Student: The target is an anti-sigma factor antagonist from Nostocales: MYSNVNTKIIQPSGFFDGKKGRQIHEEISKTITSDVTTILIDFQFVTFMDSSGFGTLLLTLKTVRQKKARLALCSINEQIKMILELSDTSKVFEVFPDQAAFMQTVTQY

The starting design is a 71-residue minibinder: SIEELKRKLAAVRQKYAKKYKPALKKYFAKLMKYMEEGNAKKAAETSAILNDIMAKFRKEVSEENQEVINQ

What does the site look like?

Tutor: It is mostly helical. The target offers hydrophobic side chains, including Phe54, Leu58, Leu59, Met82 and Leu86, alongside polar Ser51 and Ser52 and charged Asp50, Lys62, Glu85 and Asp88. The binder meets them with two helices. The structures, like every gain, loss or neutral effect described here, are computational estimates rather than measurements. Each mutant is made from and compared with the baseline, the best design so far.

Student: What does Lys25Arg do in the binder's first helix?

Tutor: It leaves predicted stability about the same, so the baseline stays. Arginine keeps lysine's salt bridge to target Asp88, though not its packing there, and binder Lys21 also pairs with Asp88. Either positive side chain seems to serve.

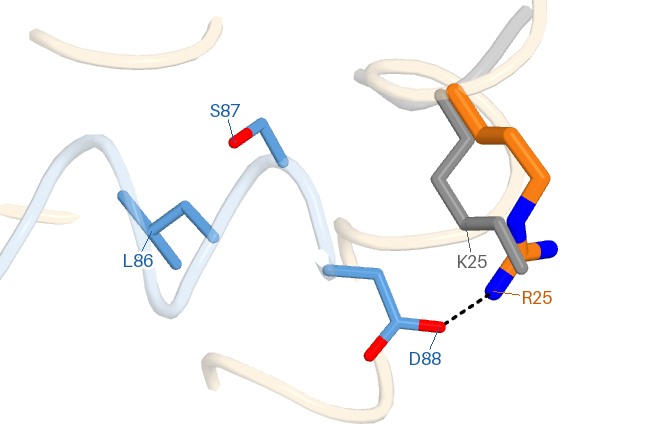
Lys25Arg is shown with the old side chain in gray, the new one in orange, and target Leu86, Ser87 and Asp88 in blue. Here and below, any dashes link polar atoms that lie close in one sampled model; the text follows the consensus of the predictions, so the two can differ.

Student: And Ala17Trp, on the same helix?

Tutor: That mutant underperforms in silico. Alanine only grazes target Glu85 and Leu86, whereas tryptophan rests against Met82 and Leu86. However, the binder shifts, its Lys21 leaving target Leu86 and its Lys25 losing target Asp88. Accommodating the bulky ring may cost more than the new contacts return.

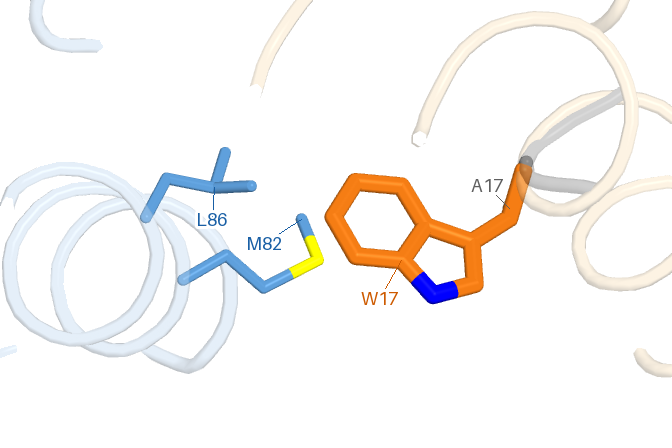
Ala17Trp is shown by target Met82 and Leu86, with the old binder laid onto the new pose.

Student: What about Met35Leu, late in the first helix?

Tutor: By the model, it is about as likely to bind, and methionine stays. Methionine spans target Ser52, Gly55, Thr56 and Leu59, while leucine covers only Gly55 and Thr56. A new hydrogen bond from binder Ser47 to the backbone of target Ser52 may offset the shorter reach.

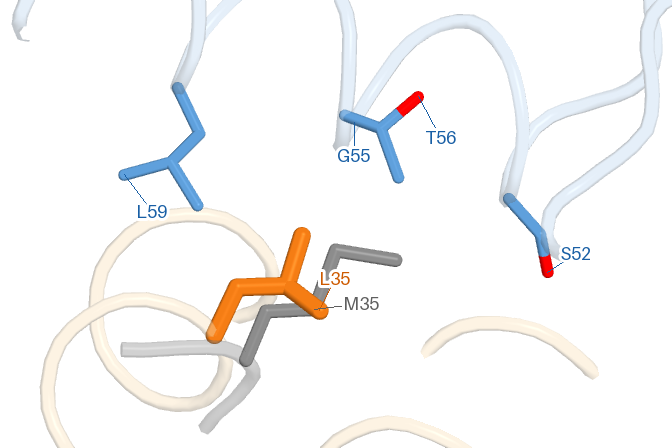
Met35Leu appears with target Ser52, Gly55, Thr56 and Leu59.

Student: How does Met35Ile compare?

Tutor: It is predicted to destabilize the complex. Isoleucine retains target Gly55 and Leu59 but gives up Ser52 and Thr56. Since leucine is tolerated, shape probably matters: isoleucine branches right beside the backbone, which may suit this surface less well.

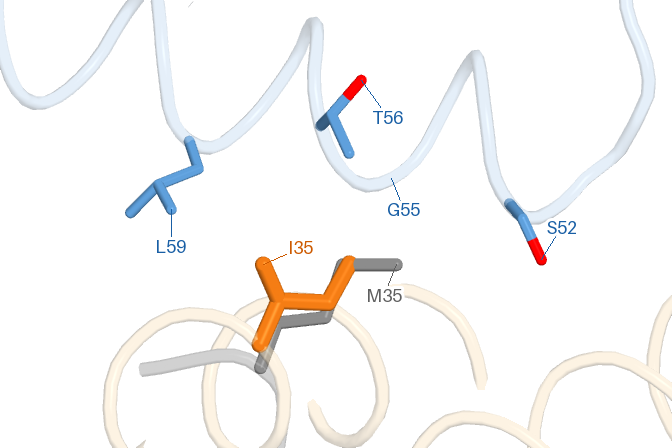
Met35Ile is drawn beside target Ser52, Gly55, Thr56 and Leu59.

Student: What happens with Leu50Tyr, in the second helix?

Tutor: The model makes this mutant less likely to bind. Both side chains lie against target Ser51, but contacts elsewhere rearrange. Binder Phe28 trades target Ser51 and Ser87 for Gly55, and binder Met35 loses target Ser52. The larger ring may disturb its neighbors, though the contacts give no clear cause.

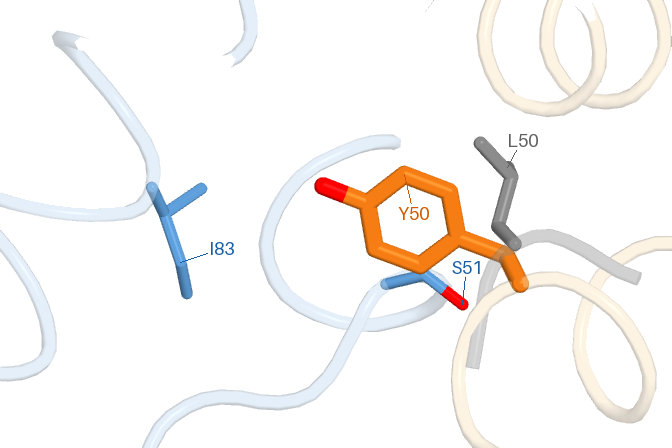
Leu50Tyr is shown with target Ser51 and Ile83.

Student: And Ser47Glu, one turn earlier?

Tutor: It underperforms the baseline in silico. Serine hydrogen-bonds to target Ser51 and Ser52. Glutamate keeps a bond only to Ser52 and brings its negative charge close to target Asp50, while binder Asn51 loses its bond to the Ser51 backbone. Repulsion and a disrupted polar network probably both contribute.

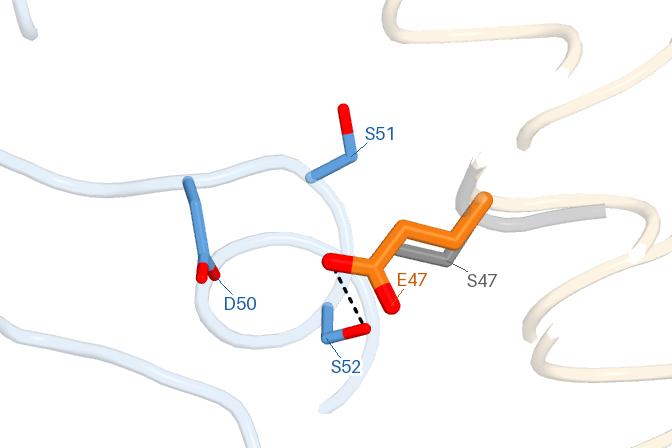
Ser47Glu appears beside target Asp50, Ser51 and Ser52.

Student: Back on the first helix, what does Met32Trp do?

Tutor: It is predicted to destabilize the complex severely. Methionine contacts target Leu58 and Leu59, but tryptophan meets only Leu58, and binder Phe28, Met35 and Glu36 each lose some packing. A flexible chain can probably settle against these leucines in a way that a broad, rigid ring cannot.

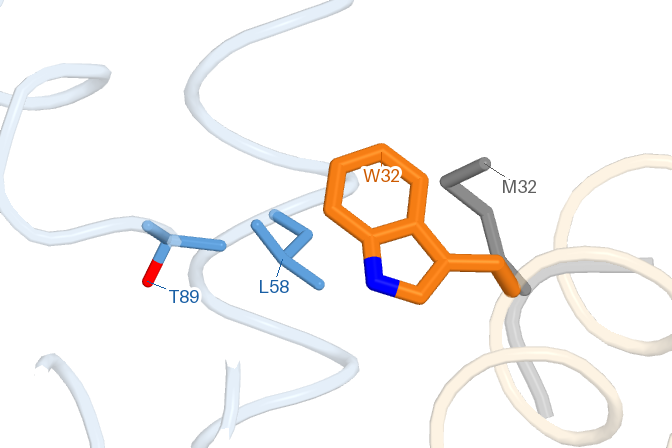
Met32Trp is shown with target Leu58 and Thr89, the old binder overlaid on the new pose.

Student: What about Lys21Met, midway along that helix?

Tutor: Binding becomes less likely, by the model. Lysine lies along target Glu85 and Leu86, while methionine keeps only Leu86. The binder repositions, and its Lys25 loses the salt bridge to target Asp88. Lysine may fit because it offers both a hydrocarbon stem for the leucine and a positive tip for the acidic surroundings.

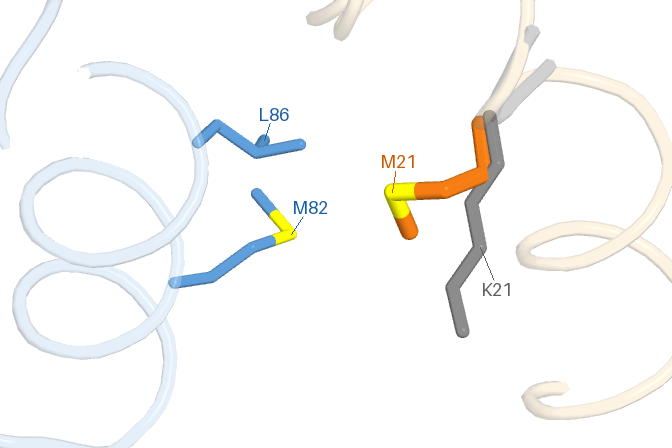
Lys21Met is drawn with target Met82 and Leu86, the old binder superimposed on the new pose.

Student: How does Met35Asn fare?

Tutor: In silico, it underperforms. Asparagine makes no lasting contact with the target patch that methionine covers. The binder also moves, separating its Leu24 from target Leu86 and its Lys25 from target Asp88. A short polar side chain seems unable to hold this end in place.

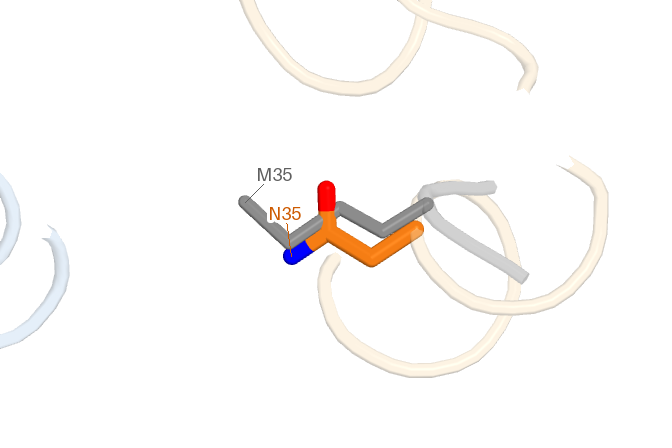
Met35Asn is shown with the old binder laid onto the new pose and no target residue near enough to draw.

Student: And Arg58Met, in the second helix?

Tutor: The predicted effect is neutral, and arginine stays. Either residue leans on target Met82, which suggests that this contact uses arginine's hydrocarbon portion and has little need of its charge.

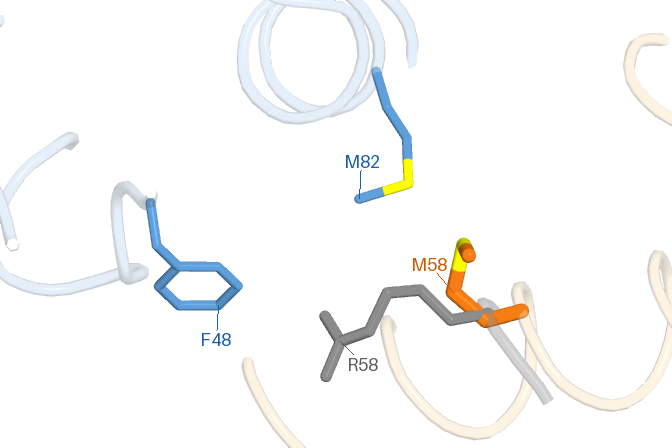
Arg58Met appears with target Phe48 and Met82.

Student: What does Glu36Met do in the first helix?

Tutor: This substitution is predicted to destabilize the complex. Glutamate touches target Leu59 and forms a salt bridge with Lys62. Methionine still reaches Lys62, but it cannot pair with the charge and loses Leu59. Here the charge appears useful.

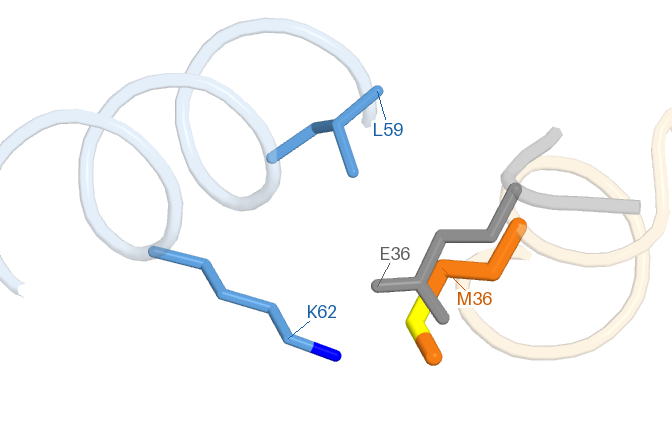
Glu36Met is shown beside target Leu59 and Lys62.

Student: What about Asn51Arg, in the second helix?

Tutor: It is less likely to bind, according to the model. Binder Asn51 hydrogen-bonds to both the backbone and side chain of target Ser51, which arginine hardly contacts. The short amide probably places its bonding groups at the proper distance, while arginine overshoots.

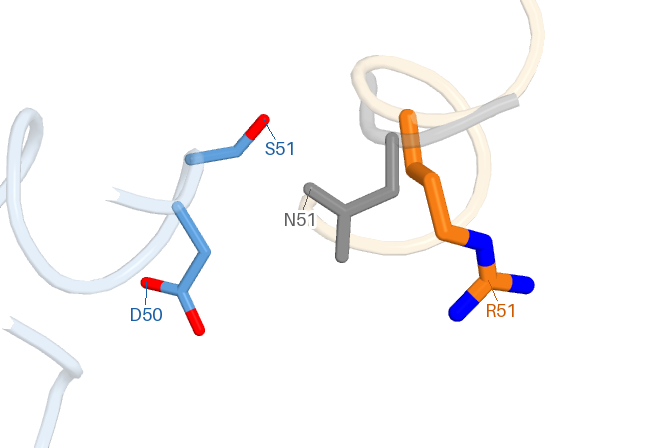
Asn51Arg is drawn with target Asp50 and Ser51.

Student: And Leu24Phe, in the first helix?

Tutor: This mutant outperforms in silico and becomes the baseline. Leucine contacts target Leu86, and phenylalanine extends that to Ser87. Binder Ala17 now meets target Glu85, and binder Lys25 meets target Ser87. Meanwhile, binder Phe28 exchanges target Ser51 and Ser87 for Gly55, and binder Met35 loses target Ser52. The ring plausibly fills the space by Leu86 more completely.

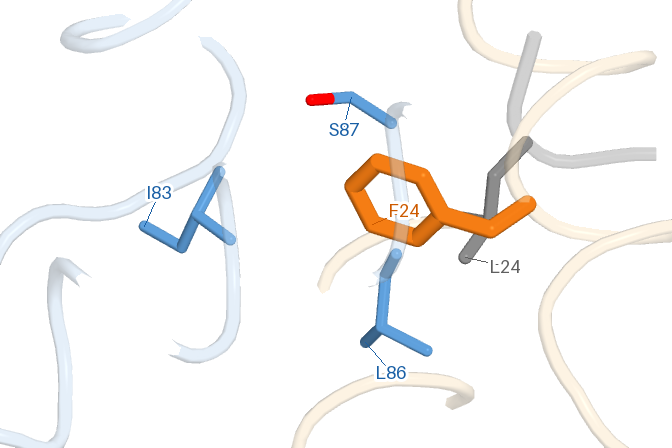
Leu24Phe appears with target Ile83, Leu86 and Ser87.

Student: With Phe24 carried forward, what does Met35Tyr do?

Tutor: Predicted stability hardly changes, so methionine remains. Tyrosine covers the same target residues, Gly55, Thr56 and Leu59, and adds a hydrogen bond to the Ser52 backbone, while binder Glu36 loses target Leu59. There seems to be room for a ring, without a net benefit.

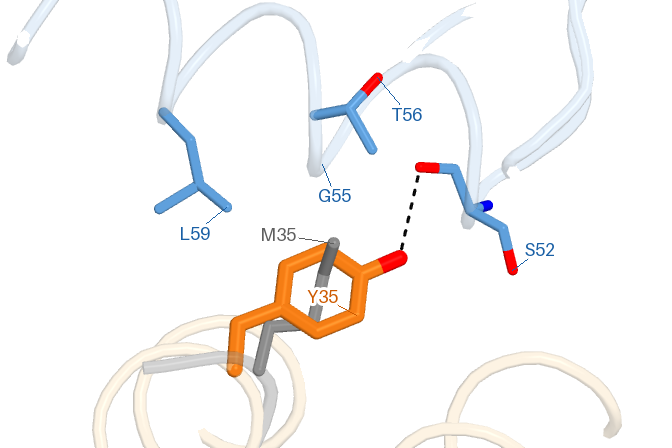
Met35Tyr is shown with target Ser52, Gly55, Thr56 and Leu59.

Student: How about Met54His, in the second helix?

Tutor: It underperforms in silico. In this baseline, methionine sits against target Met82 and Ile83; histidine instead meets Gln79, Ile83 and Leu86. Binder Ser47 also loses its hydrogen bonds to target Ser51. That loss, and a polar ring on a largely hydrophobic patch, may explain the result.

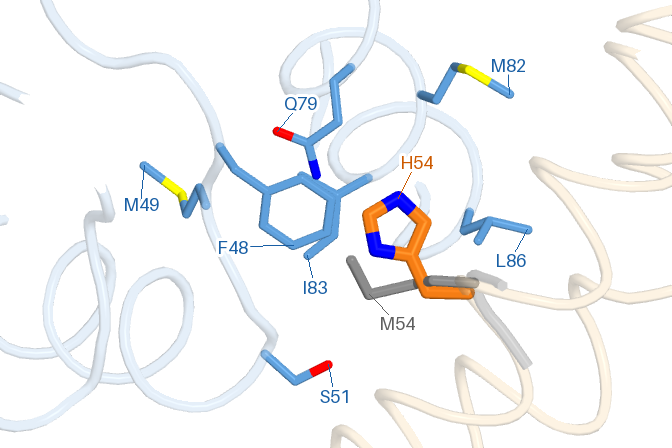
Met54His is drawn among target residues including Ser51, Gln79, Met82, Ile83 and Leu86.

Student: What happens with Lys25Leu?

Tutor: The model finds it about equally likely to bind, and lysine stays. Leucine keeps the contact with target Ser87 but loses the salt bridge to Asp88, while binder Met54 gains target Asp50 and Ser51. That bridge therefore looks dispensable, at least with Phe24 present.

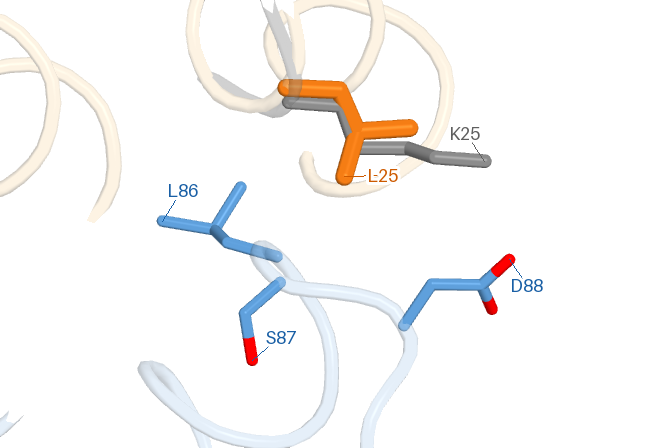
Lys25Leu appears beside target Leu86, Ser87 and Asp88.

Student: And Phe57Met, in the second helix?

Tutor: It performs on a par with the baseline in silico and is not carried forward. Both side chains nestle against target Met82 and Leu86, so hydrophobic coverage seems to matter more here than aromatic character.

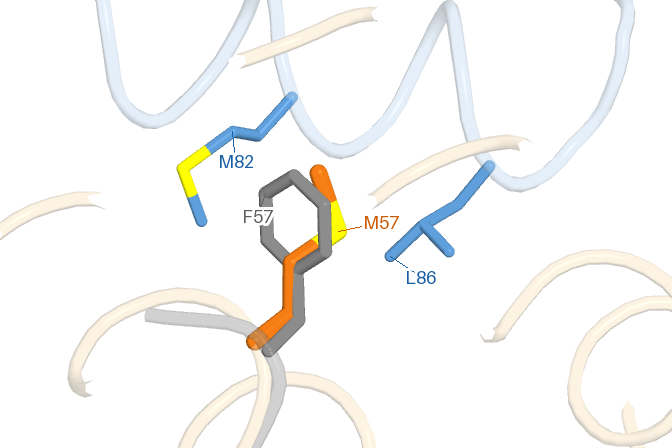
Phe57Met is shown with target Met82 and Leu86.

Student: What does Gln14His do in the first helix?

Tutor: It makes little predicted difference, so glutamine stays. Glutamine only brushes target Glu85, whereas histidine hydrogen-bonds to it. A bond at the edge of an interface competes with water, which may be why it adds so little.

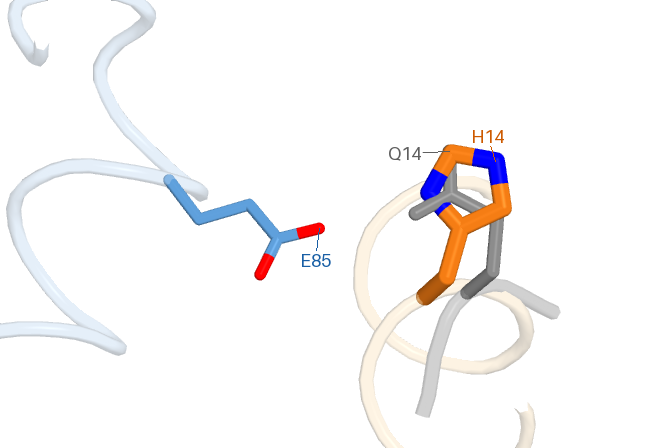
Gln14His is drawn beside target Glu85.

Student: What about Ala17Tyr?

Tutor: It is predicted to stabilize the complex and becomes the baseline. Alanine contacts only target Glu85, while tyrosine spans Met82, Glu85 and Leu86. Binder Lys21 takes over from Arg13 in the salt bridge to target Glu85, and binder Met54 gains target Asp50 and Ser51. Tyrosine seems to add coverage without the displacement seen with tryptophan. However, the tryptophan mutant lacks Phe24, so the difference may not come from the ring alone.

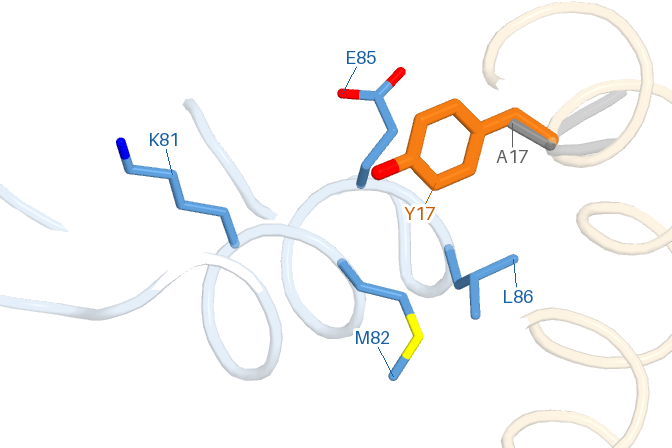
Ala17Tyr appears with target Lys81, Met82, Glu85 and Leu86.

Student: Which design is best overall?

Tutor: The one carrying Leu24Phe and Ala17Tyr. It far outperforms the starting design in silico, and its interface is predicted with confidence. Its sequence is: SIEELKRKLAAVRQKYYKKYKPAFKKYFAKLMKYMEEGNAKKAAETSAILNDIMAKFRKEVSEENQEVINQ

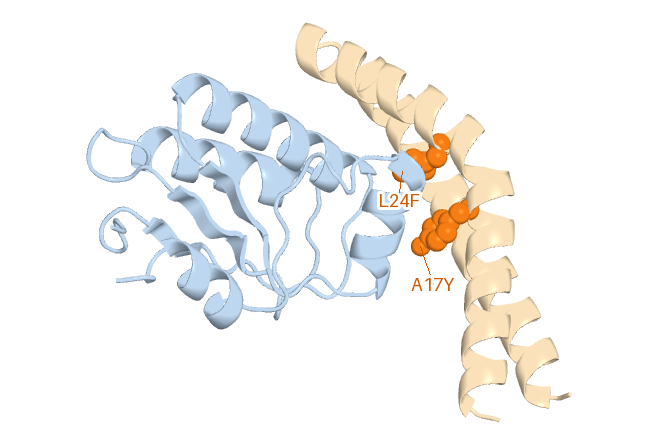
The whole final complex shows the target in pale blue and the binder in pale orange, with Ala17Tyr and Leu24Phe as orange spheres.

Student: So what does this target want from a binder?

Tutor: The predictions favor broad hydrophobic coverage around target Met82 and Leu86, supplied by binder Tyr17, Phe24, Met54 and either phenylalanine or methionine at 57. On the target helix bearing Gly55, Leu58 and Leu59, the packing comes from binder Phe28, which is never varied here, a flexible Met32, and methionine, leucine or tyrosine at 35.

They also favor small polar residues, binder Ser47 and Asn51, to hydrogen-bond with the target's Ser51 and Ser52 region. Charge appears most useful at binder Lys21, facing target Glu85, and binder Glu36, facing target Lys62. Binder positions 14, 25 and 58 are more forgiving.

The predictions argue against replacing those two useful charges with methionine, and against long charged side chains at binder positions 47 and 51, isoleucine or asparagine at 35, and histidine at 54. Added bulk needs care too: they disfavor tyrosine at 50, tryptophan at 17 in the starting design and, most strongly, tryptophan at 32.